The target is 7,8-dihydroneopterin aldolase, a folate-pathway enzyme, from an Eisenbacteria bacterium.

Target sequence: MDRMSLVNMVLFPRLGVTEWEKEGVNKVALDLDLYLDMEAAAREDRMSATVDYSEVYTRVQEVSKVRKYHLIESLTHDIVQTVFESFPQVVRVVARLRKKNLPFDANLDHVEVSLDRSR

The starting design is a helical minibinder of 82 residues: QTAAEAAMRAILYRIRDFYDQLLEAAQRGDIEGLERIKEEMAESIRQFGETHRELYDENRYIFEDAIENAEDLLEMVRRRQQ

The predicted pose of the binder on its target:
């Protein structure tokens, strides 16, 4: 299955456990793997036969801004759902969301959530 | 209580507004704009810390993260243009 990936997409969602964390700036980074058949686009060099990755970027940015999230799992879930709703050609999504800014002093680089969903 | 909440909400909204500007500047590759906006945000945070010291200290990591994340964004854009 062919794949298009958006790698290290930086988002500033309204995310956190406390009231002030949700209202503040919360950096996360996203890897997004989109699985679709790219044969027609590759063969015919035709934009309409593929997914426009700039539209994917825009839609994901919008999801991260619209609602407040307590859990990174919930944000990641909504990202996957918006991709399925907006891009019918995509048959499977793997989303990996990383949060490096932690609200405690931790000896680790980041926390990552990975969701792998098929239509 | 409500005055402290209002002050905290106000500085957080200003920071998010600065971030909307930072992201627009980053998309244009505007390094001078990024530097200026980052400095304006840092100054606003400093002034908040001077006028609301206890509230700043209780939430220090939020403000320090805002500065660090802006510095990271600036560095990312610089590397893309190198």
């Amino acid at each position: 299955m062919d794949r298009m990936s958006l790698v290290n997409m930086v988002l500033f969602p309204r995310l956190g456990v406390t009231e002030w964390e949700k209202e503040g700036v919360n950096k996360v980074a996203l890897d997004l793997d989109l699985y679709l058949d790219m044969e027609a686009a590759a063969r015919e060099d035709r934009m309409s036969a593929t997914v426009d990755y700039s539209e994917v970027y825009t839609r994901v940015q919008e999801v991260s801004k619209v609602r407040k999230y307590h859990l990174i799992e919930s944000l990641t879930h909504d990202i996957v759902q918006t991709v399925f709703e907006s891009f019918p050609q995509v048959v499977r999504v793997v989303a990996r969301l990383r949060k490096k800014n932690l609200p405690f002093d931790a000896n680790l680089d980041h926390v990552e959530v990975s969701l792998d969903r098929s239509r | 209580q409500t005055a402290a909440e209002a002050a905290m909400r106000a500085i957080l909204y200003r920071i998010r507004d600065f971030y909307d500007q930072l992201l627009e500047a980053a998309q244009r590759g505007d390094i001078e704009g990024l530097e200026r906006i980052k400095e304006e945000m840092a100054e606003s945070i400093r002034q908040f810390g001077e006028t609301h010291r206890e509230l700043y200290d209780e939430n220090r990591y939020i403000f320090e993260d805002a500065i660090e994340n802006a510095e990271d964004l600036l560095e990312m854009v610089r590397r893309r243009q190198q």

The site on the target comprises a helical stretch from Trp20 to Glu23 and loops carrying Phe12, Arg14, Gly24 to Lys27, and Asn101 to Asp105. The binder faces it with helix 1 (replacements at positions 5 to 23) and helix 3 (positions 57 to 76).

All structures and binding outcomes here are computed, not measured. Each variant is built on and compared with the template, the best design so far.

## Variant 1: Y13H, N69I

Binder Tyr13 grazes target Glu23, while binder Asn69 rests on target Lys27 and hydrogen-bonds to Asn101. Is predicted binding impaired by Y13H and N69I?

Result: Not at all; it is enhanced, and this variant becomes the template. His13 makes no lasting contact, but Ile69 packs against target Phe12, Val25, Lys27 and Asn101. Wider nonpolar contact probably outweighs the lost hydrogen bond, although neither replacement is tested alone.

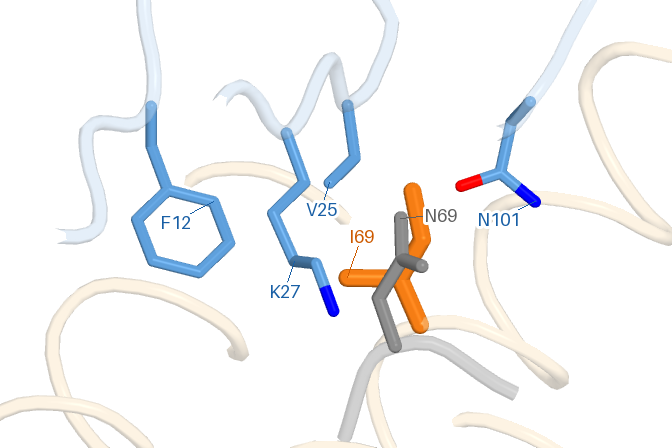
N69I beside target Phe12, Val25, Lys27 and Asn101, with the old side chain gray, the new one orange and target residues blue. In every panel, a dashed line is a polar contact in that particular model; only those that persist from model to model count as bonds in the text.

## Variant 2: M8A, R16K

Binder Met8 lies against target Trp20. Binder Arg16, near the like-charged target Arg14, packs against Glu23, forms a salt bridge with it and hydrogen-bonds to its backbone. Are M8A and R16K tolerated without loss of predicted affinity?

Result: No, much is lost, and no reliable pose emerges. Alanine offers the tryptophan little surface, and lysine may not reproduce arginine's hydrogen bonds.

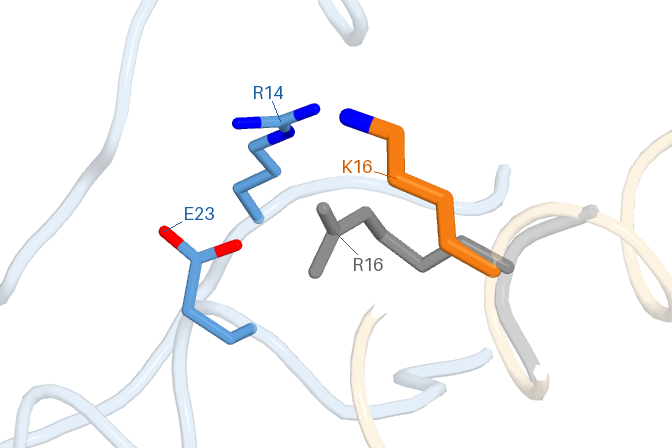
R16K near target Arg14 and Glu23, overlaid on the template's pose.

## Variant 3: M8Q, I15M

Binder Met8 contacts target Trp20, and binder Ile15 brushes target Val25. Would M8Q and I15M be expected to raise or lower binding?

Result: Lower it, and greatly. The binder's placement becomes uncertain. Glutamine is about methionine's size but polar, so it may suit the indole ring poorly; I15M could also contribute.

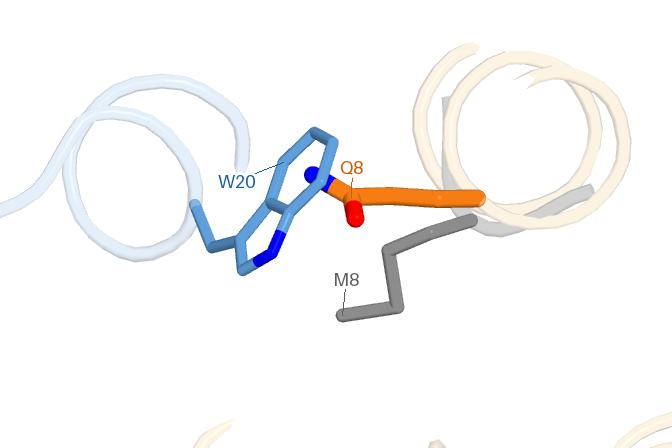
M8Q beside target Trp20, overlaid on the template's pose.

## Variant 4: E5M, I69L

Binder Glu5 leans on target Trp20, and binder Ile69 touches target Phe12, Val25, Lys27 and Asn101. True or false: E5M and I69L change predicted binding very little.

Result: False; it deteriorates. Met5 still meets Trp20, but Leu69 keeps only Phe12. New contacts elsewhere, including a salt bridge from binder Arg9 to target Glu19, do not compensate. Isoleucine's branching may fit this spot better, though E5M may share the blame.

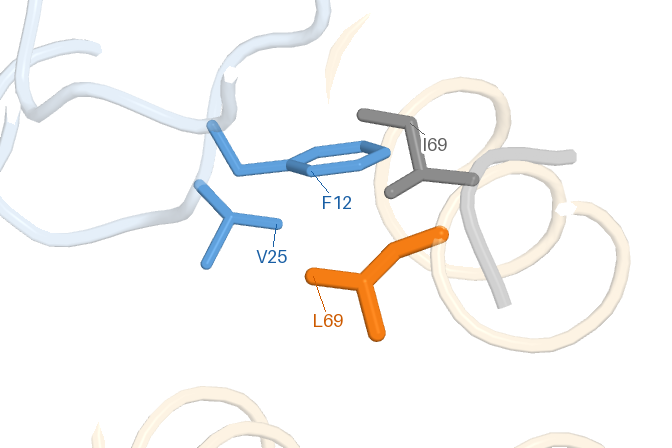
I69L near target Phe12 and Val25, with the old binder overlaid on the new pose.

## Variant 5: E5L, R9W

Binder Glu5 and Arg9 both rest against target Trp20. Is the E5L, R9W variant predicted to be a poorer binder than the template?

Result: Yes, far poorer, with no dependable pose. Long, flexible charged residues can lay their carbon stems on a ring while their tips stay in water. Leucine and bulky tryptophan may fit less readily.

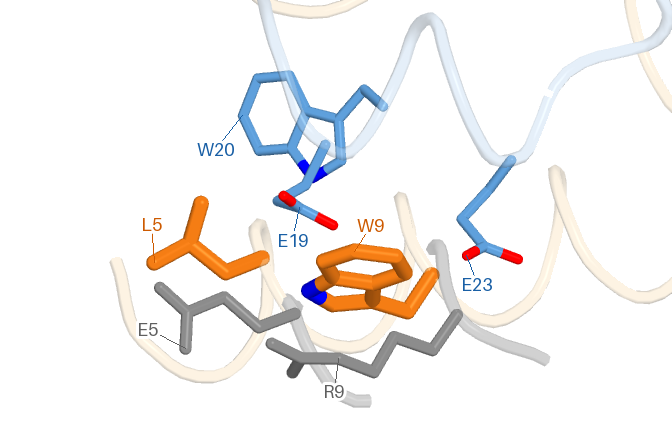
R9W and E5L near target Glu19, Trp20 and Glu23.

## Variant 6: L12K, L23M

Binder Leu12 sits against target Trp20 and Glu23, and binder Leu23 against target Phe12. Do L12K and L23M undermine the template's predicted binding?

Result: Yes, severely; the model finds no convincing arrangement. Lysine might seem a partner for Glu23, but leucine's compact nonpolar shape may matter more here. The effect of L23M cannot be separated out.

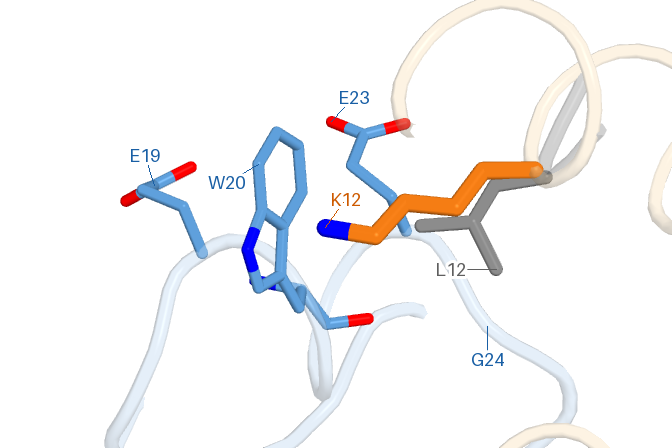
L12K near target Glu19, Trp20, Glu23 and Gly24, overlaid on the template's pose.

## Variant 7: E5M, L23F

Binder Glu5 contacts target Trp20, and binder Leu23 contacts target Phe12. Is modelled binding impaired by E5M and L23F?

Result: Yes, heavily. Met5 only skims Trp20, while binder Phe23 still meets target Phe12. These contacts do not explain so large a drop.

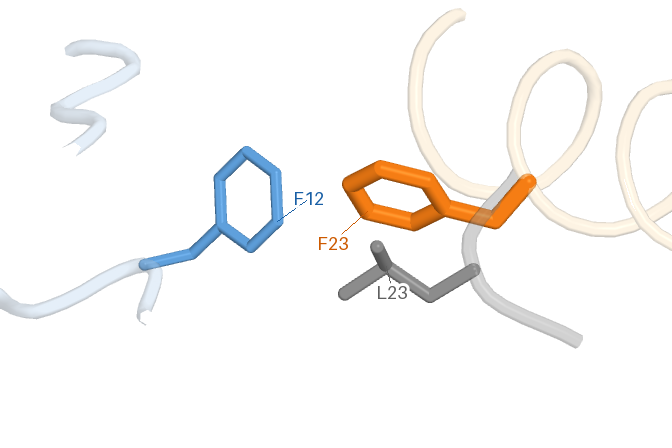
L23F beside target Phe12.

## Variant 8: E5M, L23V

The same contacts are in play: binder Glu5 with target Trp20, and binder Leu23 with target Phe12. Are E5M and L23V tolerated without loss of predicted affinity?

Result: No, affinity is lost. Met5 again skims Trp20, Val23 retains target Phe12, and binder Ile69 adds target Asn26. This variant differs from the previous one only at position 23 and loses less, so valine appears to suit that spot better than phenylalanine.

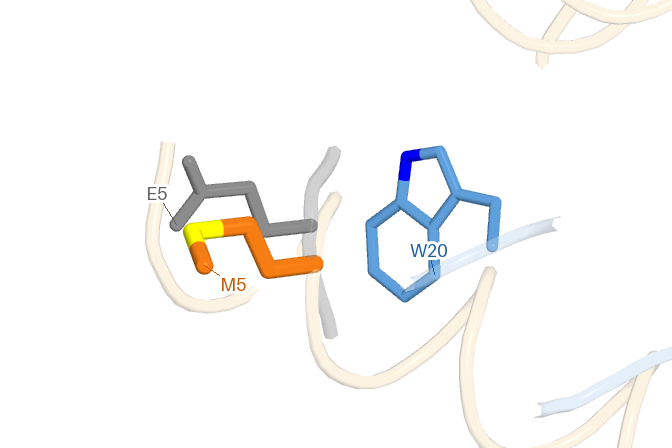
E5M beside target Trp20.

## Variant 9: I15R, R16H, L23F

Binder Ile15 grazes target Val25, Arg16 pairs with target Glu23, and Leu23 touches target Phe12. Would I15R, R16H and L23F be expected to raise or lower binding?

Result: Lower it sharply, with no trustworthy pose. Histidine is short and mostly uncharged, so it probably cannot keep the salt bridge. Arg15 also brings a charge near a nonpolar target residue.

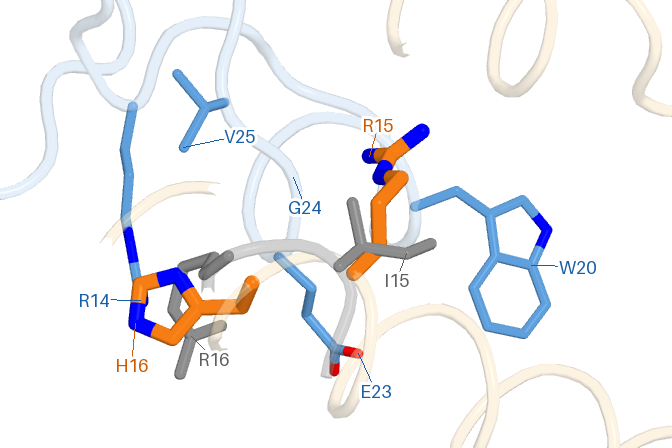
R16H and I15R near target Arg14, Trp20, Glu23, Gly24 and Val25.

## Variant 10: R16K, D65E

Binder Arg16 bonds to the side chain and backbone of target Glu23, and binder Asp65 rests on target Asn101. True or false: R16K and D65E change predicted binding very little.

Result: False; it deteriorates badly, and the pose is unresolved. Both replacements preserve charge, which suggests that length or hydrogen-bond geometry matters at one or both positions.

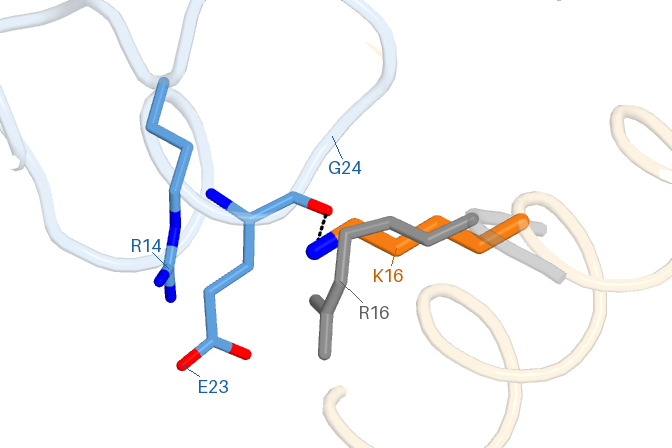
R16K near target Arg14, Glu23 and Gly24.

## Variant 11: M8L, R16F, L23M

Binder Met8, Arg16 and Leu23 contact target Trp20, Glu23 and Phe12, respectively. Is the M8L, R16F, L23M variant a poorer binder in the model?

Result: Yes, much poorer, and it cannot be placed with confidence. Phenylalanine can form neither of arginine's polar bonds, a plausible cause among the three changes.

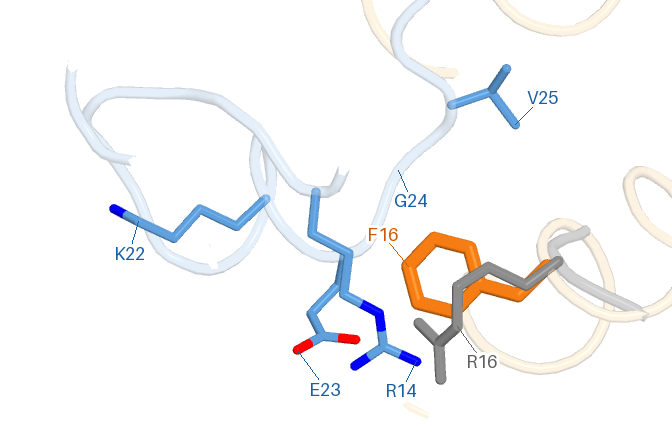
R16F near target Arg14 and Lys22 to Val25, overlaid on the template's pose.

## Variant 12: D57E, M76E

Neither Asp57 nor Met76 of the binder holds a steady target contact, although Met76 touches target Val10 in the starting design. Do D57E and M76E undermine the template's predicted binding?

Result: No, they build on it, and this variant becomes the template. Neither glutamate engages the target consistently, while binder Asp72 switches its salt bridge from target Lys27 to Lys100. Added negative charge near those lysines might help, but the contacts leave the gain unexplained.

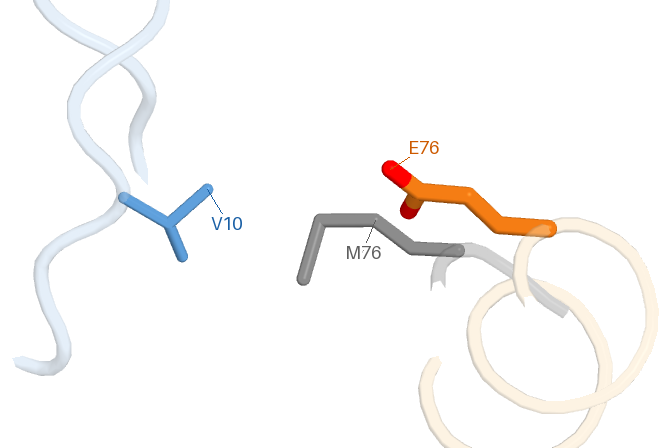
M76E with target Val10.

## Variant 13: R9L, D65Q

Binder Arg9 lies on target Trp20, and binder Asp65 now just brushes target Asn101. Is predicted binding impaired by R9L and D65Q?

Result: No, it is roughly preserved, and the template stays. Leu9 keeps Trp20. Gln65 packs against target Asn101 and hydrogen-bonds to Asn26, Lys99 and the Val25 backbone, while binder Tyr61 gains bonds to target Lys99 and the Asn101 backbone. The extra bonds may merely replace bonds to water, or R9L may offset them.

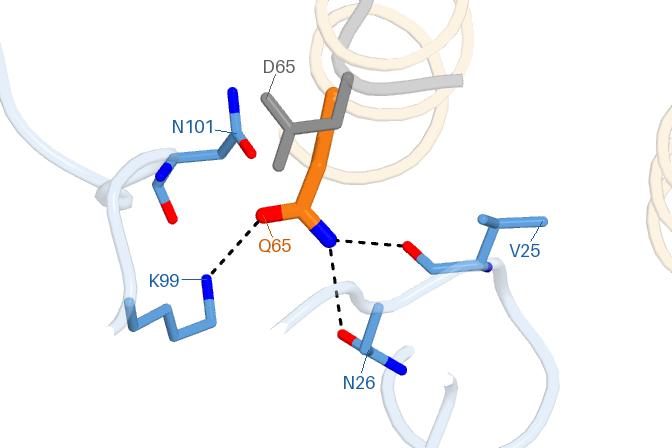
D65Q among target Val25, Asn26, Lys99 and Asn101.

## Variant 14: L12F, R16K

Binder Leu12 nestles against target Trp20 and Glu23, and binder Arg16 bonds to that same glutamate. Are L12F and R16K tolerated without loss of predicted affinity?

Result: No, the loss is large and no credible pose remains. Every R16K variant so far behaves this way, pointing to a need for arginine's guanidinium group, though the larger ring at position 12 could also crowd the site.

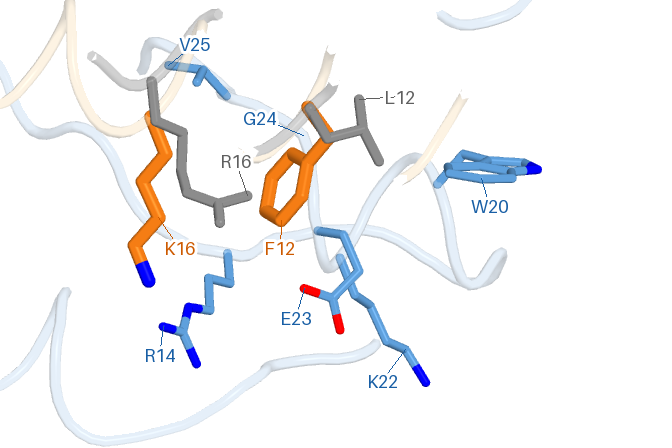
R16K and L12F near target Arg14, Trp20 and Lys22 to Val25.

## Variant 15: I15V, Y19F

Binder Ile15 lightly touches target Val25, and binder Tyr19 packs against target Phe12 and Val25. Would I15V and Y19F be expected to raise or lower binding?

Result: Raise it, most likely, and this variant becomes the template. Val15 and Phe19 keep the same partners, while binder Ala66 and Ile69 pick up contact with target Val25. Trimming a methyl and a hydroxyl may let this nonpolar cluster close more snugly.

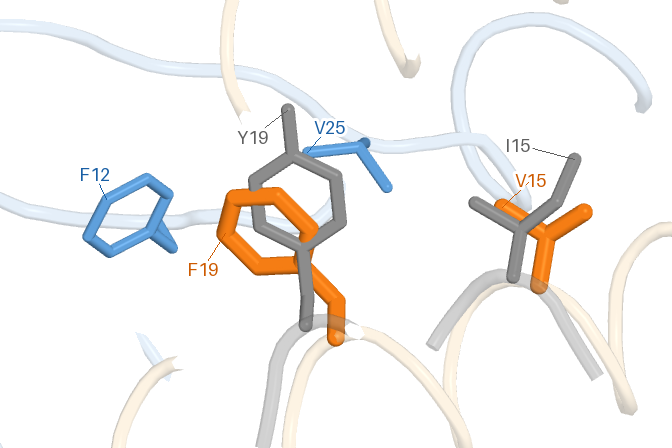
Y19F and I15V beside target Phe12 and Val25.

## Variant 16: A66S, D72E

Binder Ala66 touches target Val25, while binder Asp72 currently has no stable partner. True or false: A66S and D72E change predicted binding very little.

Result: True, so the template stays. Ser66 keeps Val25, and Glu72 forms a salt bridge with target Lys27. Such a bridge may be worth little if it is exposed to water.

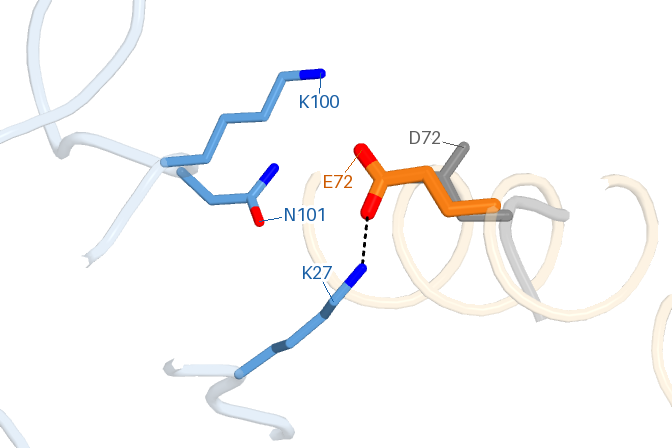
D72E near target Lys27, Lys100 and Asn101.

## Variant 17: M8F, L23I

Binder Met8 rests on target Trp20, and binder Leu23 on target Phe12. Is the M8F, L23I variant expected to be a poorer binder?

Result: Yes, by a wide margin, with no secure pose. Both replacements stay nonpolar, so shape is the likelier problem: a rigid ring for flexible methionine, or altered branching at position 23.

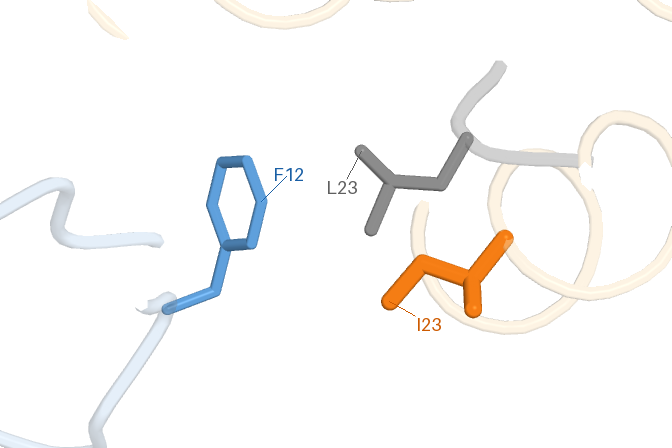
L23I beside target Phe12.

## Variant 18: N59H, D65N, A66S

Binder Asn59 grazes target Trp20, Asp65 contacts target Asn101, and Ala66 contacts target Val25. Do N59H, D65N and A66S undermine the template's predicted binding?

Result: No, they build on it, and all three are carried forward. His59 packs against Trp20. Asn65 and Ser66 keep their contacts and hydrogen-bond to the backbones of target Leu102 and Val25, respectively. Binder Arg16 adds packing with target Arg14, and Ile69 with target Phe12 and Asn26. A66S brings no gain alongside D72E, so the benefit may come from the other replacements or the combination.

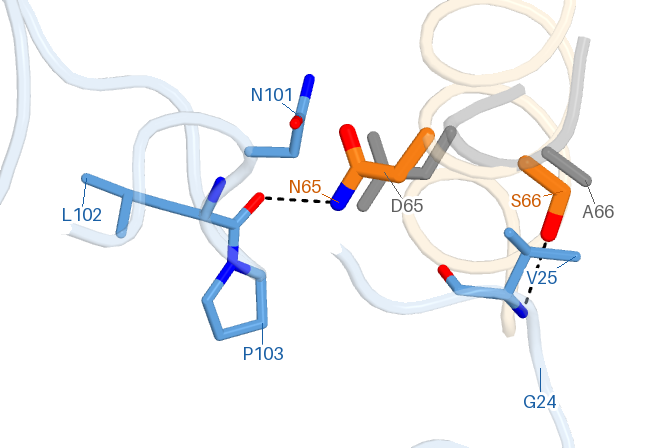
D65N and A66S near target Gly24, Val25, Asn101, Leu102 and Pro103.

## What this target wants

Variant 18 is the best design overall, with a confidently modelled interface and far better predicted binding than the start. It carries Y13H, I15V, Y19F, D57E, N59H, D65N, A66S, N69I and M76E.

Final sequence: QTAAEAAMRAILHRVRDFFDQLLEAAQRGDIEGLERIKEEMAESIRQFGETHRELYEEHRYIFENSIEIAEDLLEEVRRRQQ

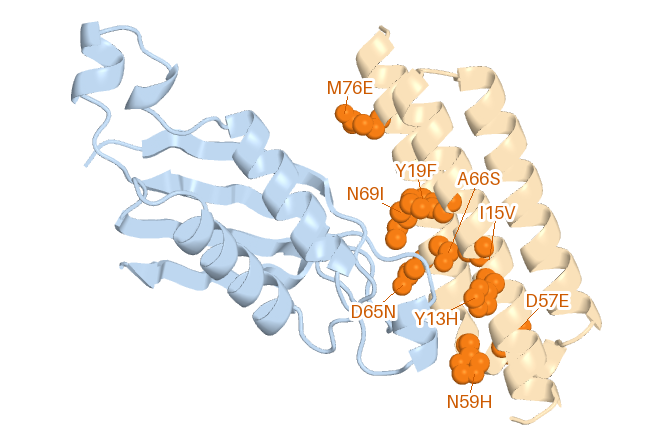
The final complex, with the target pale blue, the binder pale orange and side chains that differ from the start as orange spheres.

Because replacements come in groups, preferences at single positions are inferences. Around target Trp20, the predictions favor keeping binder Glu5, Met8, Leu12 and Ile62, with histidine at 59 and arginine or leucine at 9. They favor arginine at 16, which bonds to target Glu23 or, in the final model, the Gly24 backbone.

Against target Phe12 and Val25, they favor closely fitted nonpolar side chains: binder Phe19, Leu23 and Ile69, with the small Val15 nearby. Along the target's loops, they favor neutral hydrogen-bond donors at 65 and 66, with binder Tyr61 lying against target Pro103 to Asp105. At the edge, binder Glu68 bonds to target Asn101, and either acidic residue at 72 can pair with target Lys27.

The predictions argue against replacing binder Glu5, Met8, Leu12, Arg16 or Leu23, even with similar residues, and against assuming that more bulk or another polar bond will improve the fit.